# Exploring a nanobody interface with an ImmA/IrrE metallo-endopeptidase

The target was an ImmA/IrrE family metallo-endopeptidase from Erysipelotrichaceae.

Target sequence: MRSRRGVIEVNTAQIREVADGVPDVCIYELLYNENIEVIEDQCLSKRKCDSAILASDGTVGIFVKPDLPEEYRQFLLWHEYGHFKLHYDENMHFNFYLSRFSWKTEREANTFAALNLLKGEDIYDQNVIALLISKGVPERIAVKTYESLI

Starting nanobody, numbered sequentially along the chain: QVQLVESGGGVVQPGRSLRLSCAASGSISSLYYMGWYRQAPGKQRELVASISSSGSSTNYADSVKGRFTISRDNSKNTMYLQMNSLKPEDTAVYYCYAWEIRLTEDEMQLLGSYWGQGTQVTVSS

In silico complex, binder last:
Amino acid sequence: MRSRRGVIEVNTAQIREVADGVPDVCIYELLYNENIEVIEDQCLSKRKCDSAILASDGTVGIFVKPDLPEEYRQFLLWHEYGHFKLHYDENMHFNFYLSRFSWKTEREANTFAALNLLKGEDIYDQNVIALLISKGVPERIAVKTYESLI
Amino acid sequence: QVQLVESGGGVVQPGRSLRLSCAASGSISSLYYMGWYRQAPGKQRELVASISSSGSSTNYADSVKGRFTISRDNSKNTMYLQMNSLKPEDTAVYYCYAWEIRLTEDEMQLLGSYWGQGTQVTVSS
Repeated sequence: MRSRRGVIEVNTAQIREVADGVPDVCIYELLYNENIEVIEDQCLSKRKCDSAILASDGTVGIFVKPDLPEEYRQFLLWHEYGHFKLHYDENMHFNFYLSRFSWKTEREANTFAALNLLKGEDIYDQNVIALLISKGVPERIAVKTYESLI
Repeated sequence: QVQLVESGGGVVQPGRSLRLSCAASGSISSLYYMGWYRQAPGKQRELVASISSSGSSTNYADSVKGRFTISRDNSKNTMYLQMNSLKPEDTAVYYCYAWEIRLTEDEMQLLGSYWGQGTQVTVSS
């Protein structure tokens, strides 16, 4: 009775637990060690989508548009990796695409990305929204995501 | 309904070269992403190299950069891996793979993922 036909949804406590379990290394090292391919491609979708994750039995790939600012690119990688860690169950072996995620699961992936981007930062004396923006999070997303962190 | 068949594996001495081929049987009209994985005994399968459908975007594992070159000839539905300066650490079964992808207005759709059966590469003196 535990079969799921859609993406997995989580609560805030689960997001924090998963993020705490992620090694504090750069995202590129993390993806390399987990055998997750980062693919630069102009043809992500007919709509303007800057990144996507595809997963199929035995392979995982994160597509990202070329020529993006490096900080924004790293945010996108953390966001898509968040989907892999929060919303993918390897025992279910299903594919997922950007448009199959709800706005709730998108916010969950943004929260996961923010938690990892802020690891090791002393946030007590800082404007956290500005810090997130400096780490590549678009302003609109940084504001919404900060609200979920507090 | 695409089948991938690897060829070109074998036993070679260190420092020598091999060229692996991955031929797709059936019609490949979709834009897709292809690559090579390898698996040595007792180790996890690892990405070696990958290439976009146009050939304009390539990726390599750090351990093979500068020695291996991936390419594809879409007119022959074939992908290649040129392996130069082979080392004993390159000994593995090499698998080709492909993702058949369709772009819609809202998403990338995975239409299929395909794996070859593998070809053995052994580098030993």

All structures and the effects of each sequence change came from computer predictions, not measurements.

Step 1. The replacement W99D, in the nanobody's CDR3, was computed to be strongly unfavorable. The tryptophan had lain against target residues L54, T59, V60, G61 and F63 and hydrogen bonded to T59. With aspartate, the prediction found no reliable placement for the nanobody. A small, charged side chain was probably a poor cover for this largely nonpolar patch. The starting design remained the current lead.

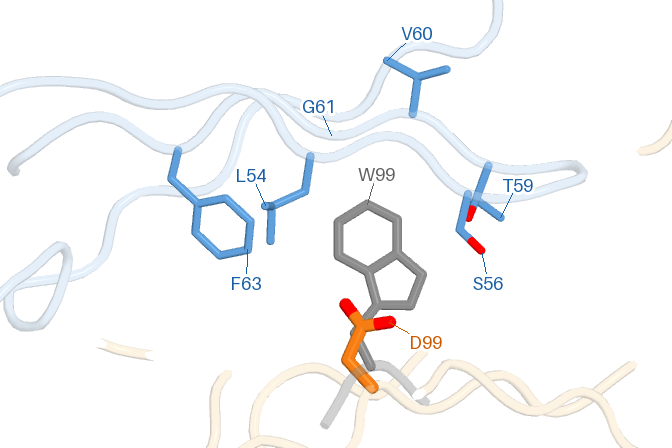
W99D laid onto the earlier pose, with the old side chain in gray, the new one in orange, and target residues including L54, T59 and F63 in blue. Only one of the repeated predictions is pictured each time, with dashes for its possible hydrogen bonds; the discussion ignores those that don't recur across predictions.

Step 2. Q109V, also in CDR3, came out ahead in the prediction. Glutamine had rested against the target's Y97, whereas valine only grazed it, so the local contacts did not explain the gain. Elsewhere, the nanobody's Y32 picked up a contact with target F63, which may have contributed. This variant became the current lead, and V109 was carried forward.

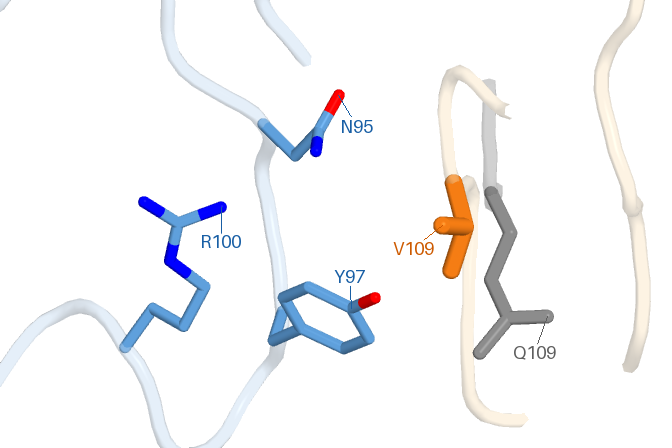
Q109V beside target residues N95, Y97 and R100.

Step 3. M108I in CDR3 was expected to hurt, and the current lead kept its methionine. That side chain had nestled against target L44, L54 and F63. Isoleucine still reached L54 and F63 but met R47 in place of L44. Both residues are hydrophobic, so the difference probably lay in shape, with the long, flexible methionine fitting better than a branched side chain.

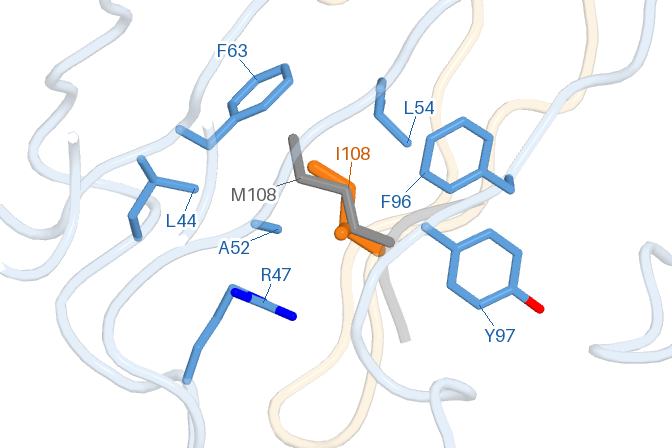
M108I among target residues including L44, R47, L54 and F63.

Step 4. With S50A in CDR2, the design fell behind the current lead in the prediction. Serine had formed a hydrogen bond to target E37, while alanine hardly made contact. Because this replacement removes only a hydroxyl group, losing that partner for the target's carboxylate was the likely cost.

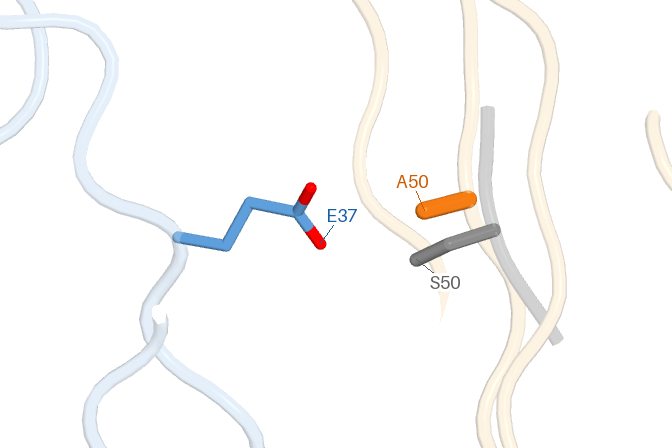
S50A next to target residue E37.

Step 5. Y32E, in the nanobody's CDR1, was computed to be unfavorable and was set aside. Tyrosine had done two jobs, hydrogen bonding to target D41 and leaning on target F63. Glutamate did neither and placed its negative charge near that of D41, so repulsion probably added to the loss of contacts.

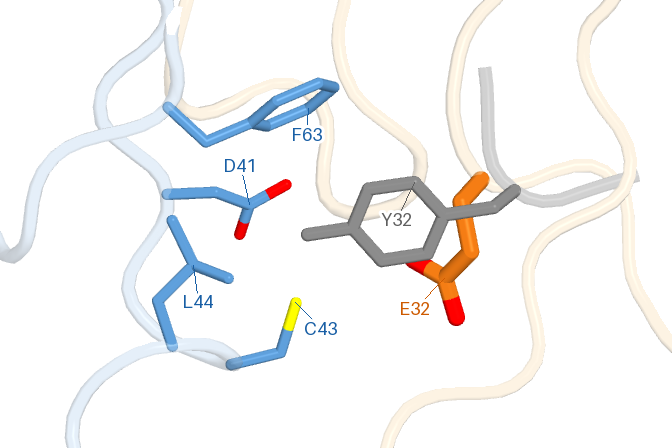
Y32E with target residues D41, C43, L44 and F63.

Step 6. The prediction put D106L, in CDR3, behind the current lead. Aspartate had sat against target K48 and formed a salt bridge with it, whereas leucine only brushed target R47 and S99. CDR1 also adjusted: the nanobody's L31 reached target C43, and its Y33 took over from Y32 against target F63. The result suggested that charge pairing suited this spot better than added hydrophobic surface.

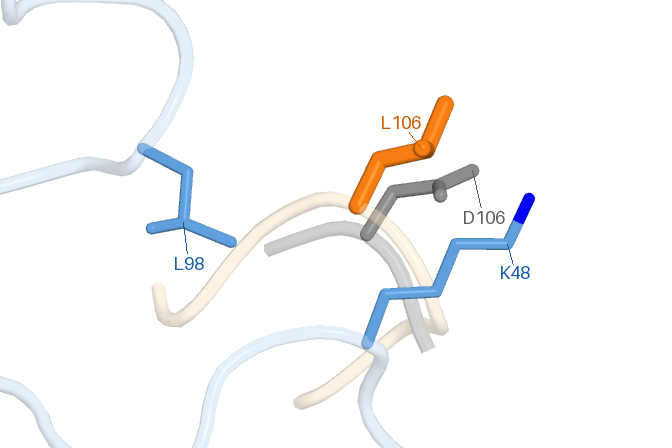
D106L near target residues K48 and L98.

Step 7. Y32R in CDR1 was expected to hurt relative to the current lead. Arginine formed a salt bridge with target D41 and touched C43, while the contact with target F63 passed to the nanobody's Y33. Two hydrogen bonds disappeared, one from nanobody S52 to D41 and one between the backbones of nanobody E105 and target K48. Since both charges had fared worse here, tyrosine's combination of ring and hydroxyl seemed to matter more than charge.

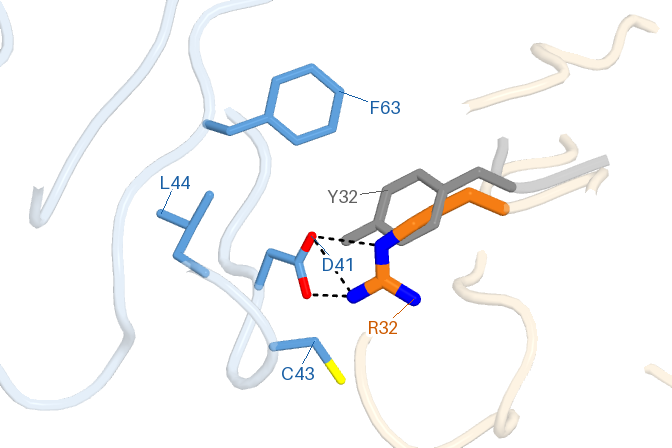
Y32R alongside target residues D41, C43, L44 and F63.

Step 8. M108N in CDR3 came out far behind the current lead in the prediction. Where methionine had contacted target L44, L54 and F63, asparagine left the complex without a dependable arrangement. Its short, polar amide was probably ill suited to those nonpolar side chains, which isoleucine had at least partly covered.

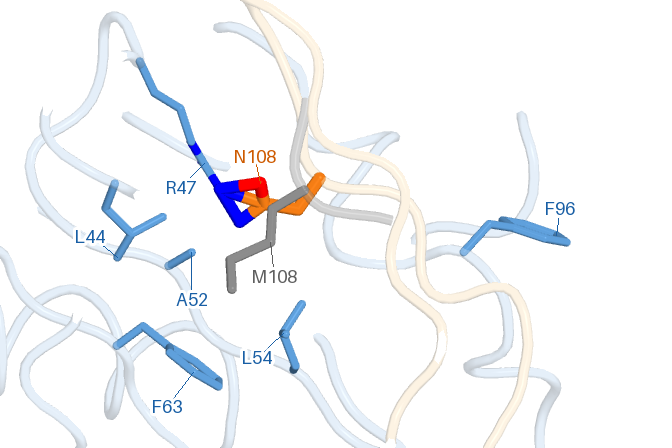
M108N with target residues including L44, A52, L54 and F63.

Step 9. S113R, near the end of CDR3, was computed to be highly unfavorable and was not kept. Serine had hydrogen bonded to target S56 and D57. Arginine instead formed a salt bridge with target E37 and lay against T59, and the nanobody shifted. Although new contacts appeared, its L47 and S50 lost E37, and its Y37 moved from T59 to E37. The new charge pair apparently came at the expense of the wider fit.

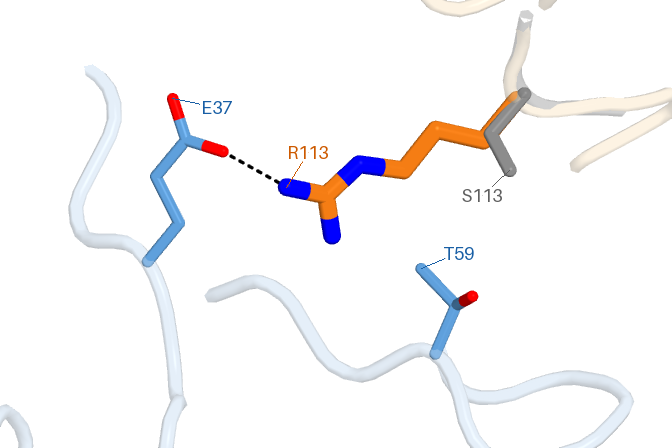
S113R with target residues E37 and T59, with the earlier nanobody laid onto the new pose.

Step 10. The CDR3 replacement M108P was expected to hurt badly, leaving the current lead unchanged. Proline reached only target A52, giving up methionine's contacts with L44, L54 and F63. Nearby, nanobody L103 lost target L44 and R47, though nanobody T104 gained a backbone hydrogen bond to R47. Proline's short reach and constrained backbone probably both disturbed the way the loop covered this patch.

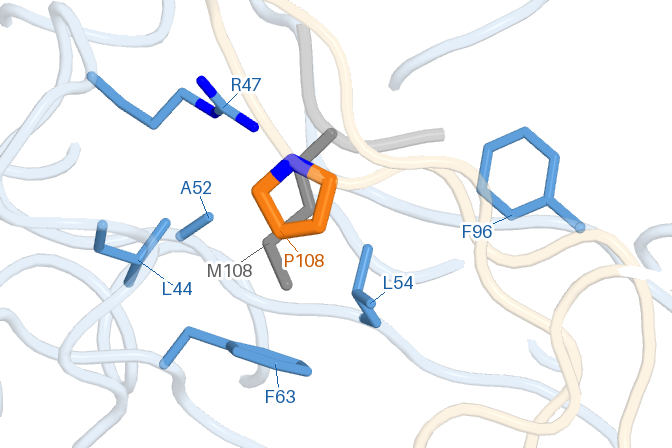
M108P among target residues including L44, A52, L54 and F63.

Step 11. L103F in CDR3 landed far behind the current lead in the prediction. Leucine had fitted against target C43, L44 and R47, but phenylalanine retained only R47. The nanobody moved, losing contacts that included its Y37 with target T59 and its S52 with target D41. The larger, rigid ring probably could not fit where leucine had.

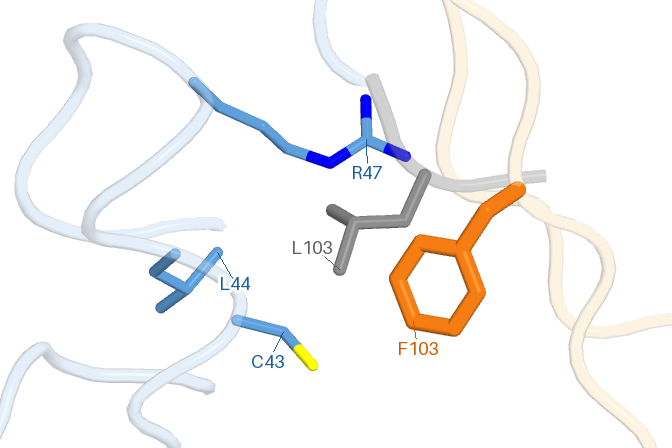
L103F beside target residues C43, L44 and R47.

Step 12. E105D in CDR3 was computed to be unfavorable against the current lead. The glutamate's backbone had hydrogen bonded to the backbone of target K48. Aspartate made only glancing contact with target R47 and K48, and the bond from nanobody S52 to target D41 also vanished. As the charge was unchanged, the side chain may have acted by altering the loop's preferred shape.

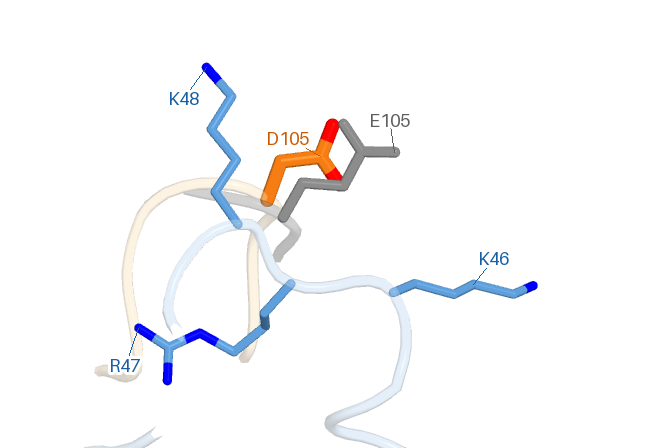
E105D near target residues K46, R47 and K48.

Step 13. Y97K, at the base of the nanobody's CDR3, was expected to hurt greatly and was dropped. Tyrosine had hydrogen bonded to target E37, while lysine bonded to and rested on target T59. Further away, nanobody S50 and S52 lost their bonds to target E37 and D41, and nanobody L103 lost target L44. Such scattered losses suggested that the aromatic ring helped seat the interface as a whole.

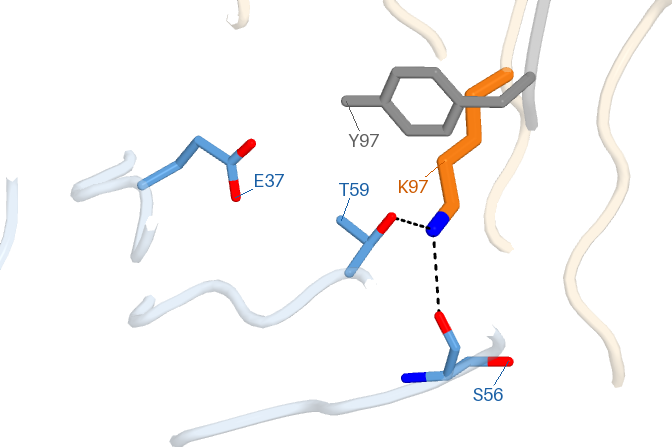
Y97K with target residues E37, S56 and T59.

Step 14. For S57E in CDR2, the computed effect was strongly unfavorable, and the current lead stood. Serine had hydrogen bonded to the backbone of target E40 and touched D41. Glutamate merely lay against E40, and nanobody S52 lost its bond to D41. A longer, negatively charged side chain was probably a poor match for this acidic stretch.

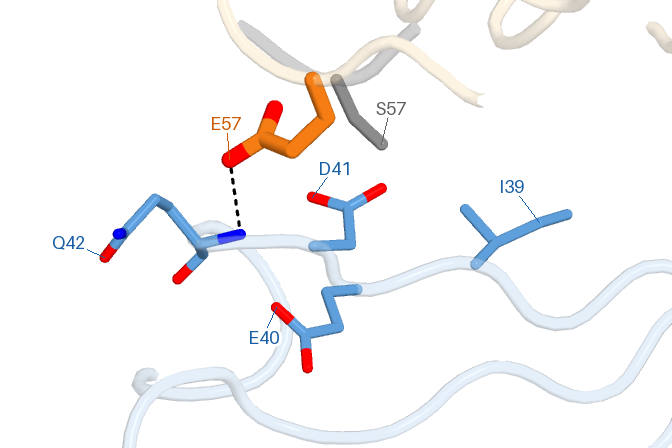
S57E alongside target residues I39, E40, D41 and Q42.

Step 15. Y97R in the nanobody's CDR3 came out behind the current lead in the prediction. Arginine turned tyrosine's hydrogen bond with target E37 into a salt bridge, but the nanobody repositioned. Its Y37 left target T59 for E37, and its L47 and S50 lost E37. As in step 9, an arginine pairing with this glutamate seemed to displace the existing partners.

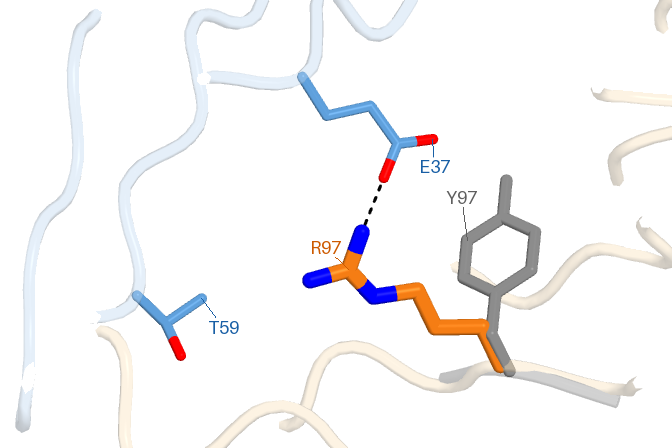
Y97R with target residues E37 and T59, with the earlier nanobody laid onto the new pose.

Step 16. S113T in CDR3 was expected to hurt, so serine stayed. Its hydrogen bonds to target S56 and D57 dwindled to faint contacts with threonine, and nanobody Y37 lost target T59. Threonine also carries a hydroxyl, but its extra methyl group may have kept that hydroxyl from lining up with its partners.

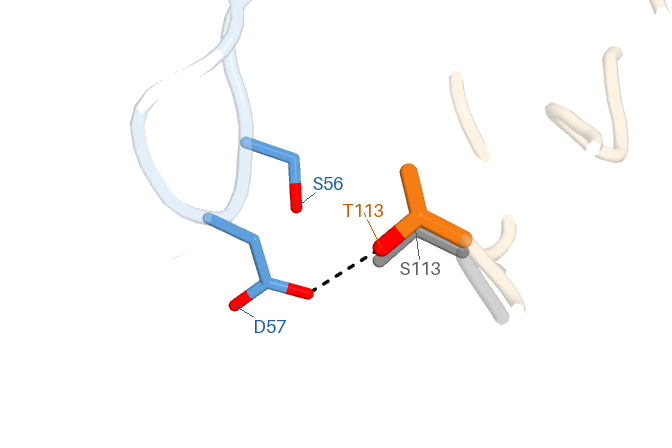
S113T next to target residues S56 and D57.

Step 17. S52T in CDR2 was computed to be favorable. Like serine, threonine touched target D41 and hydrogen bonded to it, so the local contacts offered no clear explanation. Elsewhere, the nanobody's Y97 exchanged its bond to target E37 for one to the backbone of target S56 and gained contact with T59, while nanobody W99 also reached S56. A subtle resettling may have accounted for the gain. T52 joined V109 in the current lead.

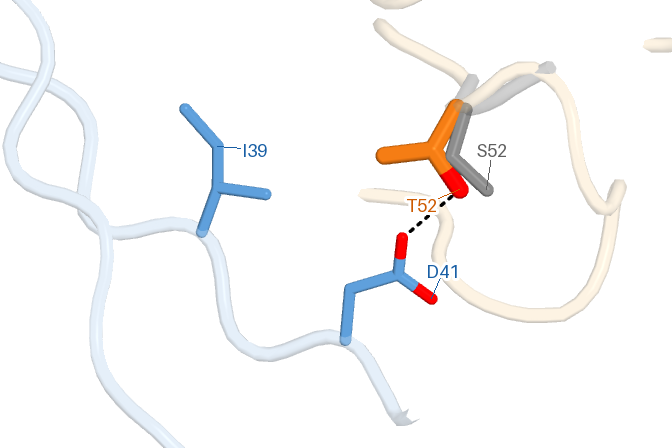
S52T beside target residues I39 and D41.

Step 18. M108P in CDR3, now made alongside T52, came out far behind the current lead in the prediction. Of methionine's contacts with target L44, A52, L54 and F63, proline kept only A52, adding a backbone hydrogen bond to target N95. Nanobody L103 again lost target L44, and nanobody Y97 and W99 lost target S56. Contacts gained elsewhere apparently could not make up for the reduced hydrophobic packing.

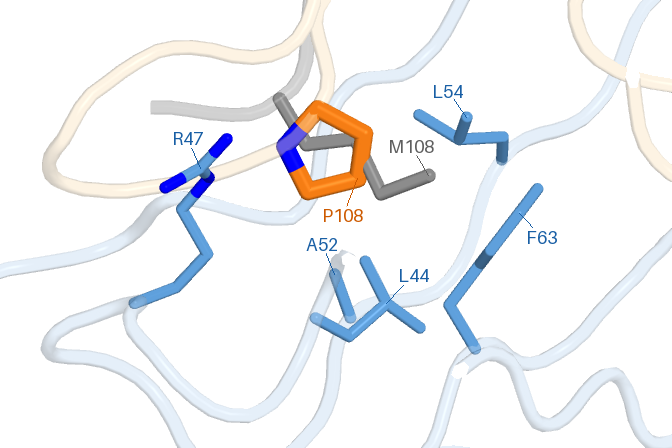
M108P with target residues L44, R47, A52, L54 and F63.

The best design overall carried S52T and Q109V. It came out far ahead of the starting nanobody in the prediction, and its interface was modelled with moderate confidence.

Final sequence: QVQLVESGGGVVQPGRSLRLSCAASGSISSLYYMGWYRQAPGKQRELVASITSSGSSTNYADSVKGRFTISRDNSKNTMYLQMNSLKPEDTAVYYCYAWEIRLTEDEMVLLGSYWGQGTQVTVSS

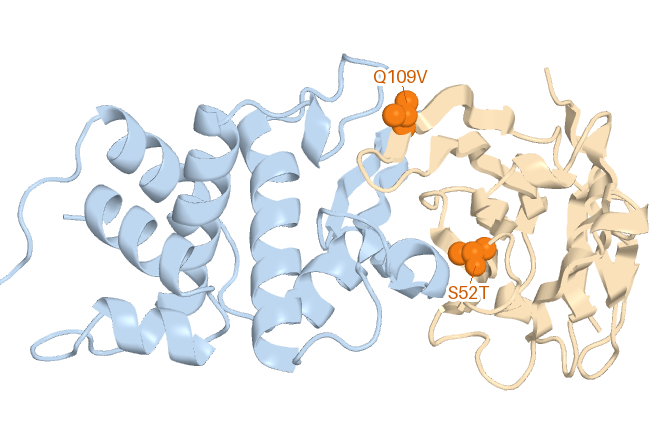
The whole final complex, with the target in pale blue, the nanobody in pale orange, and the side chains changed by S52T and Q109V as orange spheres.

Taken together, the predictions favored a binder that covered the target's nonpolar patch around L44, L54 and F63 with well-fitting hydrophobic side chains. In CDR3, that meant the broad ring of W99, the leucine at 103 and the flexible methionine at 108. Valine was preferred to glutamine at neighboring position 109, for reasons the contacts left unclear.

Around that patch, the predictions favored neutral hydroxyl groups facing the target's acidic residues. Nanobody S50 met target E37, T52 met target D41, S57 met the backbone of target E40, and S113 met target S56 and D57. Tyrosine was preferred at nanobody positions 32 and 97. By the target's K48, the nanobody did best with D106 for a salt bridge and E105 for a backbone hydrogen bond.

The predictions argued against small polar residues at nanobody positions 99 and 108, branching or proline at 108, a bulky ring at 103, and negative charge at 32 or 57. They also disfavored arginine at 32, 97 and 113, where each new salt bridge came with lost contacts elsewhere. Even a single added methyl group depended on its setting: threonine in place of serine was expected to help at 52 and to hurt at 113.